The target was the DUF2969 domain-containing protein from Lactobacillaceae.

Target sequence: MARREKNVEIFEEEKMVNGNIVLELKTEKNELGSVRQDGNRFVVLLPNGETFKASSQKEAINILIRDYHLHRVN

Starting nanobody, numbered sequentially along the chain: QLQLVESGGGLVQAGGSLRLSCTASGRASTMGWFRQGPGKEREFVARITLIFGLTYYADSVKGRFTISRDNAKNTLYLQMNSLKSEDTAVYYCAASGDLKLDRESQVISWGKGTRVTVSS

Backbone model:
Amino acid sequence: MARREKNVEIFEEEKMVNGNIVLELKTEKNELGSVRQDGNRFVVLLPNGETFKASSQKEAINILIRDYHLHRVN
Amino acid sequence: QLQLVESGGGLVQAGGSLRLSCTASGRASTMGWFRQGPGKEREFVARITLIFGLTYYADSVKGRFTISRDNAKNTLYLQMNSLKSEDTAVYYCAASGDLKLDRESQVISWGKGTRVTVSS
């Protein structure tokens, strides 16, 4: 499943990772990170290993997209 | 033991719309809809994953049908627009124990079905 953000196509994929269902976001060339559900919250894992908690899936995805744009080099 | 109860079927004119509902007694990894038309084998229509809501549709319904879910109510929906006579079928709610659901062999629980008849 894909979405377009500032002329870059972002793909979303669910995978089973160590017993957890994880949503991964990536472009053709870069990983943006992942999201897993933790009770009523979501845990965001950035490529650098940092984690954040979000109260919704939308918020979690936005953290990944915003981090990607802040660190993107074209 | 996972129980699925469909509702919302009925008679509708071609070009019309109908929304099906399916209430589940518990959670599965993926839920979806299959349908069986007169004289045909049961076929996949659409599925949605439960945690992140990723969707997939059969080519015959893309752009006309929308699958969605209300996790708080354990309820699955199928919004059917621009209905055609070919959409006449018994629609079955289905659940899968993993992320894939596009074939009958993947289904761990079926509903009893709800009939949709599309008239001209």

All structures and outcomes described here were predicted by computation, and none was checked by experiment.

The first design, F52->L/G53->N, gave a large predicted loss against the starting nanobody. Binder F52 had nestled among target E14, I21, V22, L23, V35, R36, F42 and Q57, with backbone hydrogen bonds to E14 and Q57, while binder G53 only grazed E14. The mutant could not be placed reliably on the target, and the comparison did not separate the two mutations.

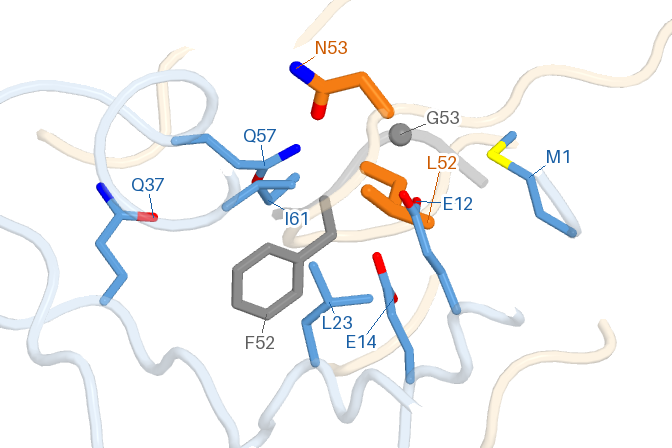
F52->L/G53->N near target E14, L23 and Q57, with old side chains in gray, new ones in orange and target residues in blue. Each close-up shows one of several predicted models, with close polar atoms joined by dashes; only those that persist from model to model count as bonds in the text.

F52->L alone also brought a large predicted loss. No dependable binding mode emerged, even with the binder's G53 intact. Leucine is hydrophobic but smaller than phenylalanine and lacks its flat ring, so it probably could not fill the space between the target's strands and helical Q57.

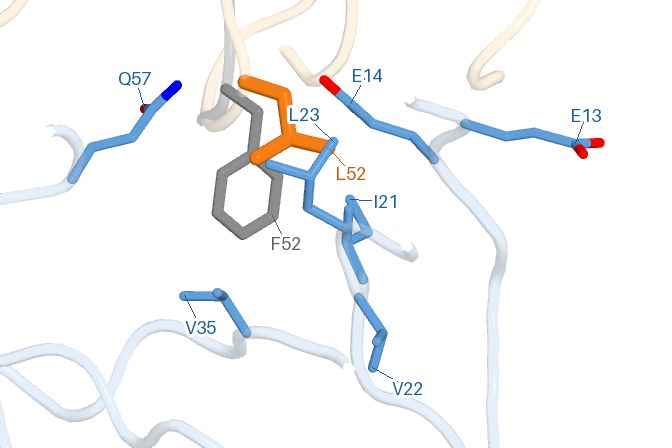
F52->L overlaid on the incumbent's pose, among target I21, V22, L23, V35 and Q57.

With S29->N/L50->V came a predicted gain, and this design became the incumbent. Binder residue 29 brushed target I21 as either serine or asparagine, and binder residue 50 made no lasting contact as either leucine or valine. The contacts did not explain the gain, and both mutations were carried forward without either earning separate credit.

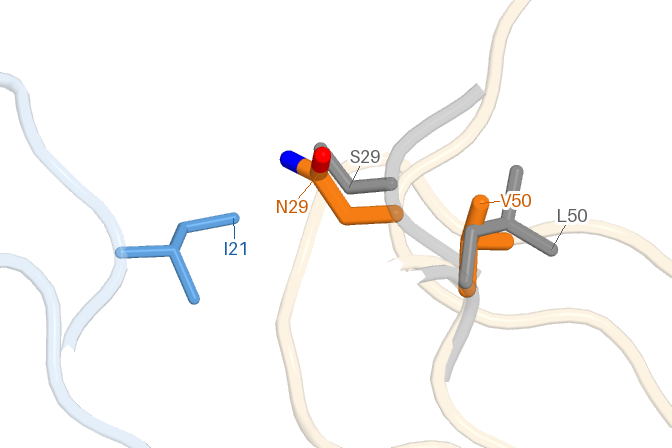
S29->N/L50->V, shown with target I21.

The pair L54->Y/L99->F produced a large predicted loss. Binder L54 had rested against target E12, E13, E14 and L23, and binder L99 against target E14, K15 and I21. With aromatic rings at both positions, the arrangement of the complex became uncertain. One or both may have fitted the strand surface poorly, although the responsible position could not be identified.

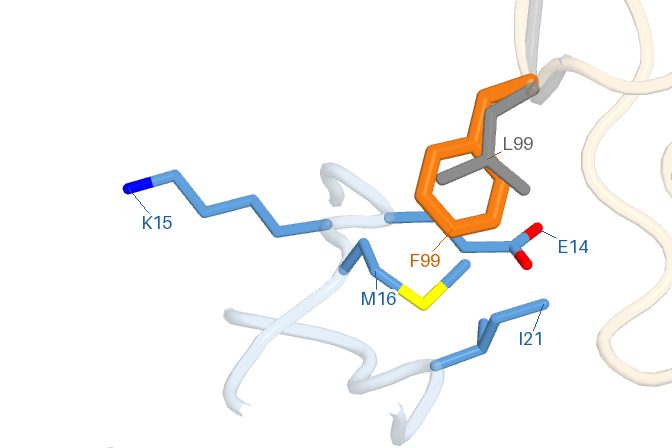
L99->F superimposed on the incumbent's pose, beside target E14, K15, M16 and I21.

F52->H/L54->I led to a large predicted loss. The binder's original phenylalanine and leucine had both touched target E14 and L23, whereas the mutant had no trustworthy placement. Histidine offers a smaller, more polar ring, and isoleucine branches closer to the backbone than leucine. Either difference could have disturbed the packing around target L23.

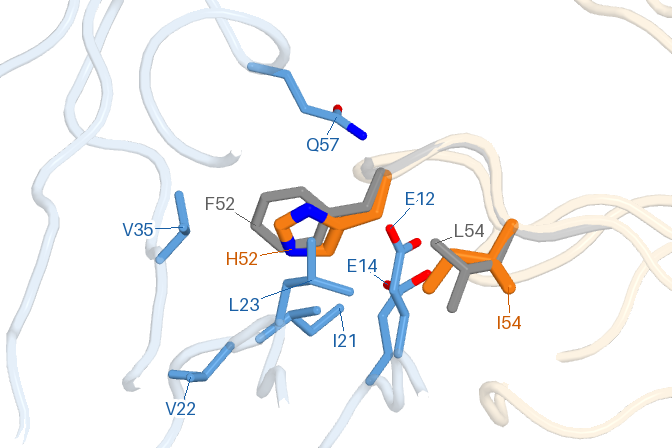
F52->H/L54->I laid over the incumbent's pose, with target E12, E14, L23 and V35.

For I51->V/L54->F, the prediction was essentially unchanged, and the incumbent stayed. Binder V51 kept the isoleucine's contacts with target I21 and Q37. Binder F54 retained target E12, E14 and L23 but exchanged E13 for M1, while binder F52 lost touch with target R36. Position 54 thus seemed able to accept an aromatic ring, at least alongside V51, though opposing effects might have cancelled.

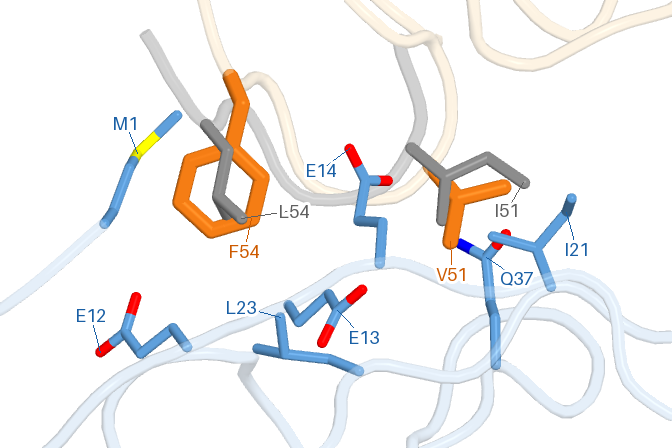
I51->V/L54->F amid target M1, E12, E14, I21, L23 and Q37.

The mutation I51->L yielded a predicted gain and joined N29 and V50 in the new incumbent. Leucine lay against target I21 and Q37, just as isoleucine had. Since the two are isomers and had the same partners, the benefit may have come from a subtle difference in shape that the contacts did not reveal.

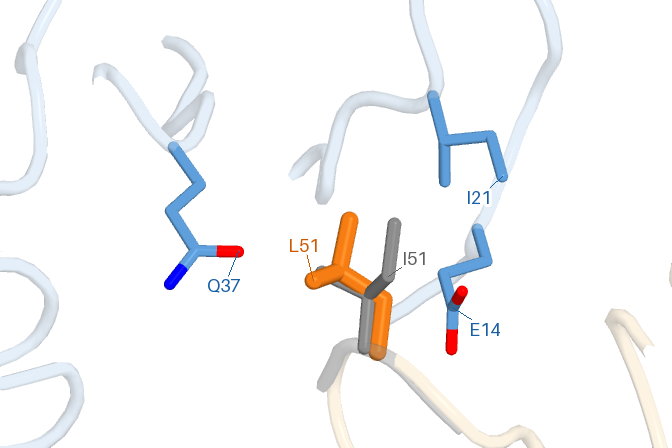
I51->L next to target E14, I21 and Q37.

T49->Y resulted in a large predicted loss. Binder T49 had both packed against target E14 and formed a hydrogen bond with it, and the tyrosine design found no convincing orientation. Tyrosine also has a hydroxyl, but carries it at the far end of a rigid ring, probably too far out to serve a glutamate that threonine already reached.

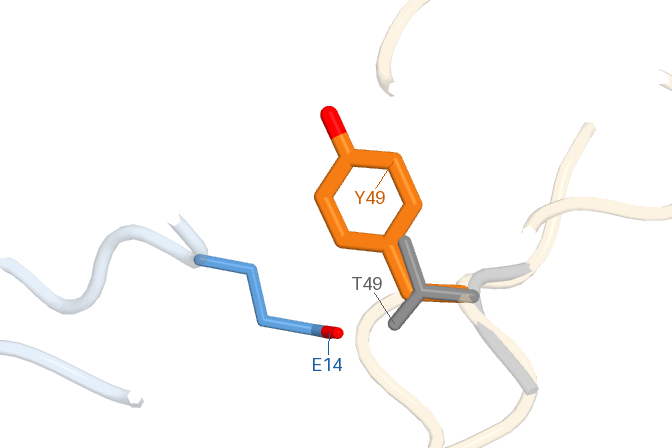
T49->Y overlaid on the incumbent's pose, beside target E14.

A design carrying F52->M showed a large predicted loss. The phenylalanine's broad packing and backbone hydrogen bond to target Q57 gave way to a complex too uncertain to interpret. Methionine is nonpolar and fairly large, but flexible. Together with the leucine result, this suggested that the site favored the shape of a rigid ring as well as its hydrophobicity.

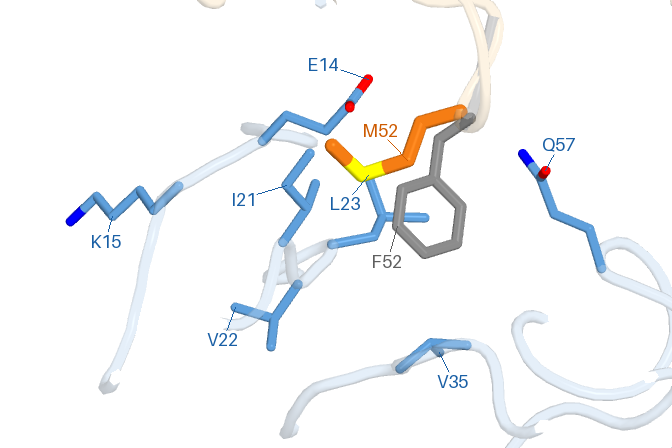
F52->M set onto the incumbent's pose, among target I21, V22, L23, V35 and Q57.

Combining T49->R/L54->H caused a large predicted loss. Binder T49 had hydrogen-bonded to target E14, and binder L54 had covered target M1, E12, E13, E14 and L23. Arginine might seem a natural partner for this acidic patch, yet no reliable complex was obtained. Its length, or the polarity of histidine near target L23, may have outweighed any attraction.

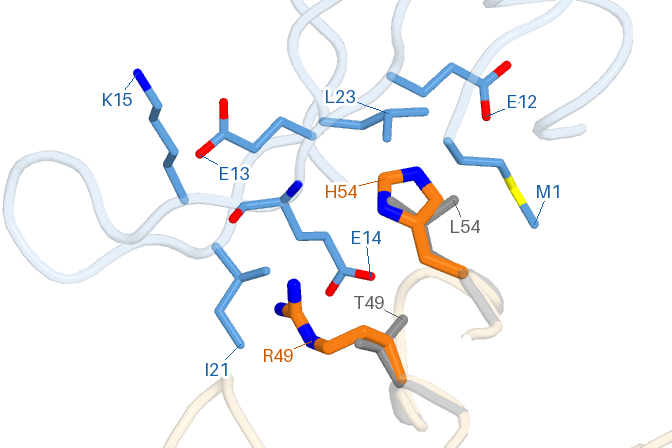
T49->R/L54->H superimposed on the incumbent's pose, near target M1, E12, E13, E14 and L23.

L51->S/F52->S gave a large predicted loss. Binder L51 had leaned on target I21 and Q37, next to the extensive patch covered by binder F52, and the serine design had no well-defined position. Two small polar side chains presumably left too little surface to bury, although the cost at position 51 could not be judged separately.

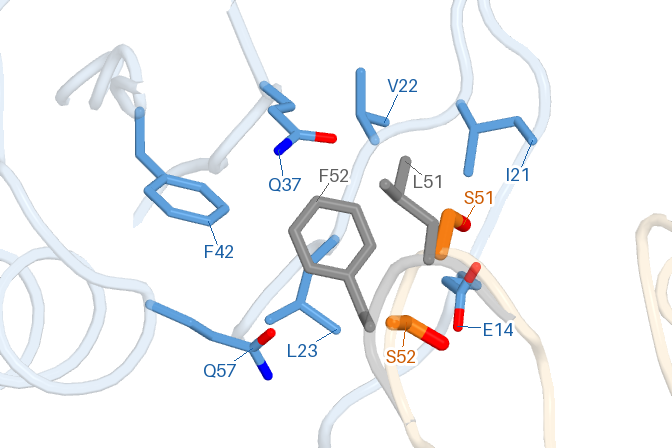
L51->S/F52->S laid over the incumbent's pose, with target I21, L23, Q37, F42 and Q57.

The outcome of L54->K was a predicted loss. The lysine formed a salt bridge with target E12 and still touched M1, but gave up the leucine's packing on E13, E14 and L23. Binder F52 also lost its contact with target R36 and its backbone hydrogen bond to target Q57, while binder L51 gained a backbone hydrogen bond to that glutamine. The charge pair apparently did not repay the lost packing.

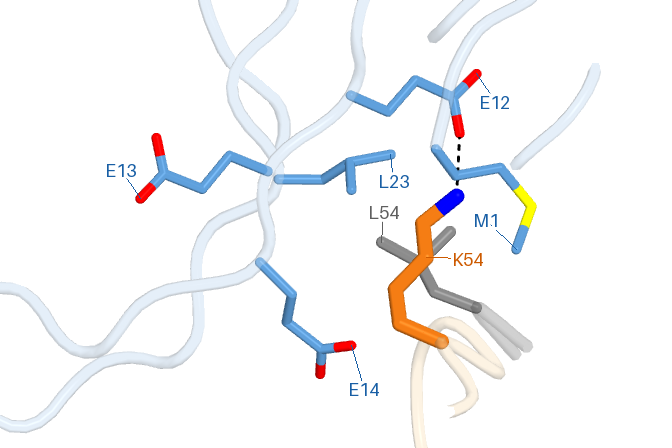
L54->K alongside target M1, E12, E13, E14 and L23.

N29->S/F52->M registered a large predicted loss. Binder N29 had only skimmed target I21, whereas binder F52 had been closely surrounded by target residues, and the mutant could not be positioned with confidence. Because F52->M had already caused a large loss alone, removal of the ring was probably explanation enough.

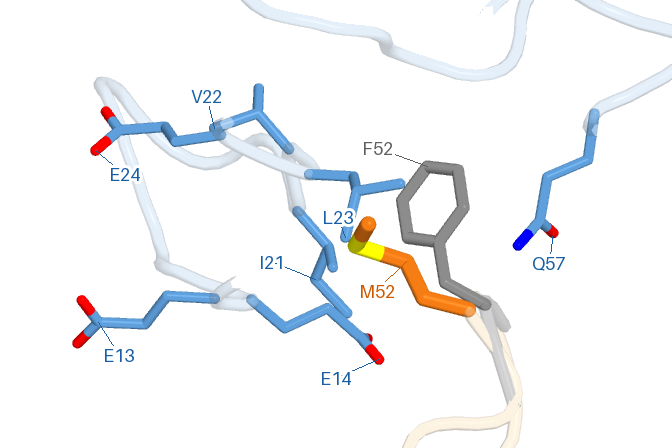
F52->M from this pair, overlaid on the incumbent's pose near target I21, V22, L23 and Q57.

From L99->G came a large predicted loss. Binder L99 had packed against target E14, K15 and I21, and without its side chain the model settled on no clear binding mode. The leucine likely supplied a second foothold outside the loop bearing binder F52. Glycine would remove that foothold and might also loosen its own loop.

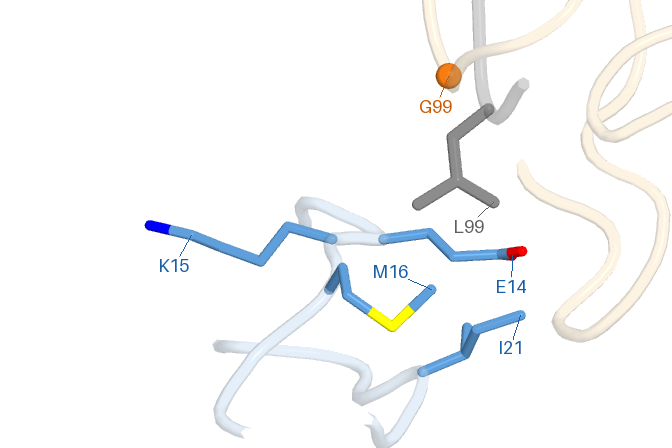
L99->G facing target E14, K15, M16 and I21.

The design T49->I/G53->E incurred a large predicted loss. Both binder positions had adjoined target E14, the threonine through a hydrogen bond and the glycine through a glancing contact. The new complex was poorly defined, leaving two plausible causes: isoleucine lacked the hydroxyl for that bond, and the added glutamate would have brought like charges together.

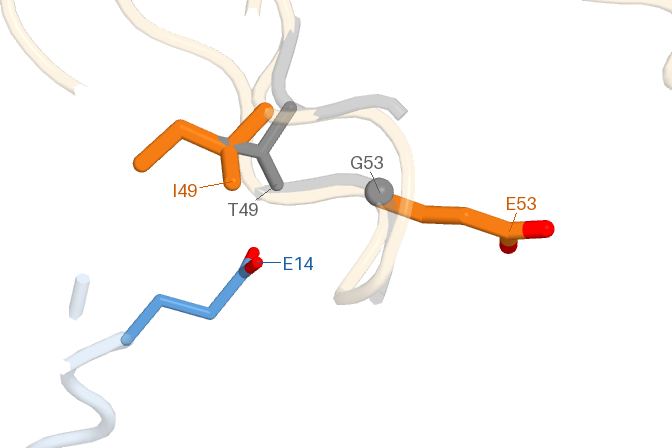
T49->I/G53->E set onto the incumbent's pose, beside target E14.

With L51->N/L54->Y, the result was a large predicted loss. Binder L51 had met target I21 and Q37, and binder L54 the patch around target L23, but no credible geometry emerged for their replacements. As phenylalanine had been tolerated at 54 in one pairing, added polarity at either position seemed a likelier cause than the ring itself.

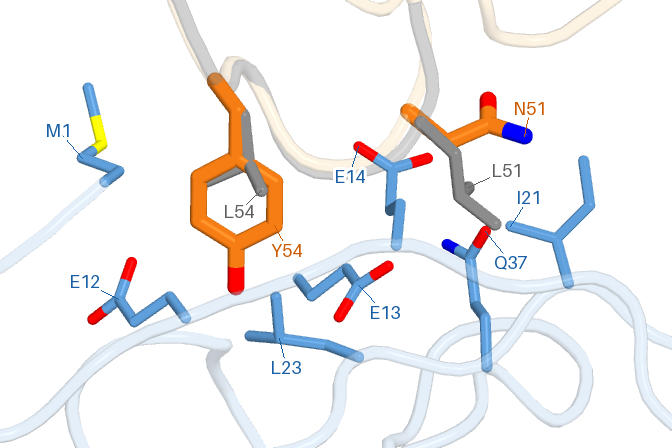
L51->N/L54->Y superimposed on the incumbent's pose, among target E12, E14, I21, L23 and Q37.

T49->Q/L54->Y returned a large predicted loss. Both original binder residues had contacted target E14, and the mutant's placement was unresolved. Glutamine can donate a hydrogen bond but may have been too long to reproduce the threonine's. Every design containing Y54 fared badly, yet each carried another mutation, so the tyrosine's own effect remained unknown.

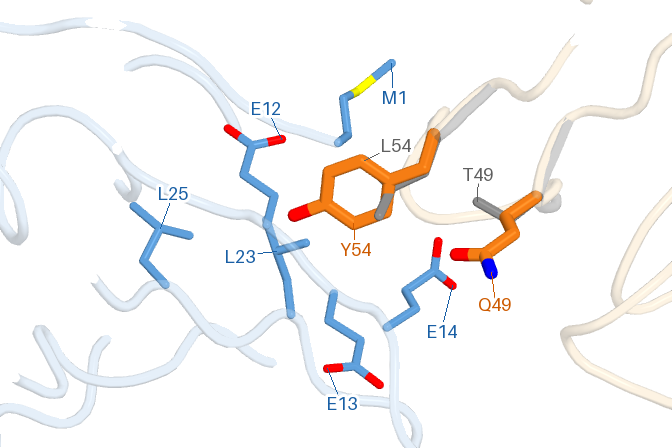
T49->Q/L54->Y laid over the incumbent's pose, near target E12, E13, E14, L23 and L25.

L51->V/G97->N delivered a predicted gain and replaced the incumbent. Binder V51 preserved the packing against target I21 and Q37, and binder residue 97 had no persistent contact before or after. Elsewhere, binder K100 acquired a salt bridge with target E13, while binder L99 let go of target I21. Asparagine may have shifted the loop carrying these residues, but neither mutation was tested alone on this incumbent.

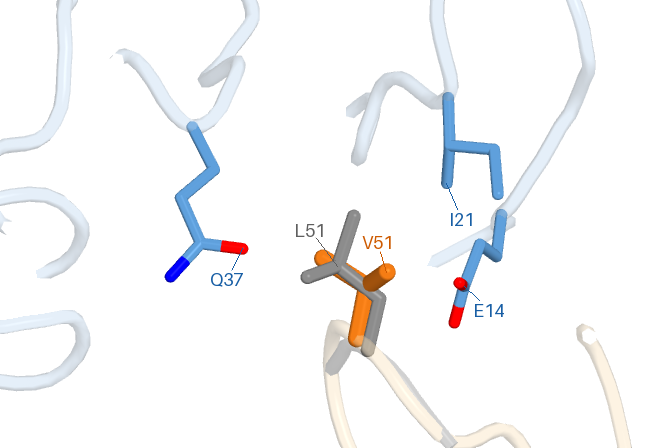
L51->V with target E14, I21 and Q37.

That design was the best overall and represented a large predicted gain over the start, from which it differed by S29->N/L50->V/I51->V/G97->N. Its interface was modelled with confidence and included packing of binder N29 against target I21.

Final nanobody sequence: QLQLVESGGGLVQAGGSLRLSCTASGRANTMGWFRQGPGKEREFVARITVVFGLTYYADSVKGRFTISRDNAKNTLYLQMNSLKSEDTAVYYCAASNDLKLDRESQVISWGKGTRVTVSS

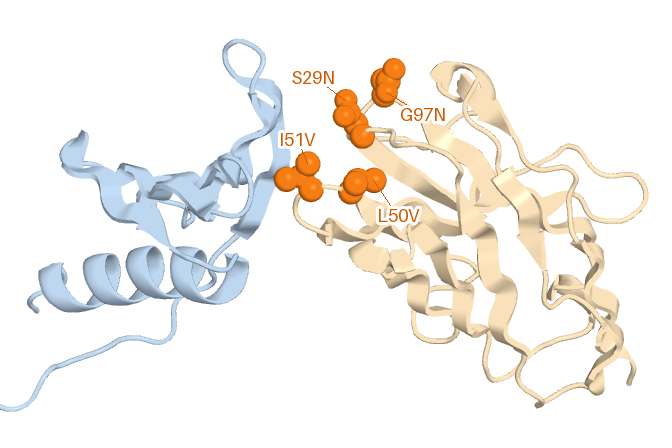
The whole final complex, with the target in pale blue, the binder in pale orange and side chains that differ from the start as orange spheres.

The predictions favored a binder that laid nonpolar side chains across the target's strands, centered on a phenylalanine at binder position 52 that reached target I21, V22, L23, V35, F42 and Q57. Around it, they favored a short hydrogen-bonding threonine at 49 for target E14, a leucine at 99 against target E14 and K15, and a hydrophobic residue at 54 over target L23, where leucine served and phenylalanine appeared tolerable. Binder position 51 accepted several aliphatic side chains against target I21 and Q37. The best design also carried N29, V50 and N97, whose individual contributions were unresolved.

The changes to avoid, according to the models, were replacing binder F52 even with leucine or methionine, putting a bulky residue such as tyrosine at 49, and stripping the side chain from 99. Glycine at 53 was the cautious choice, although its replacements were only tried in pairs. A salt bridge to the target's glutamates accompanied a predicted gain when the main packing survived, as with binder K100, and a predicted loss when it displaced that packing, as with binder K54.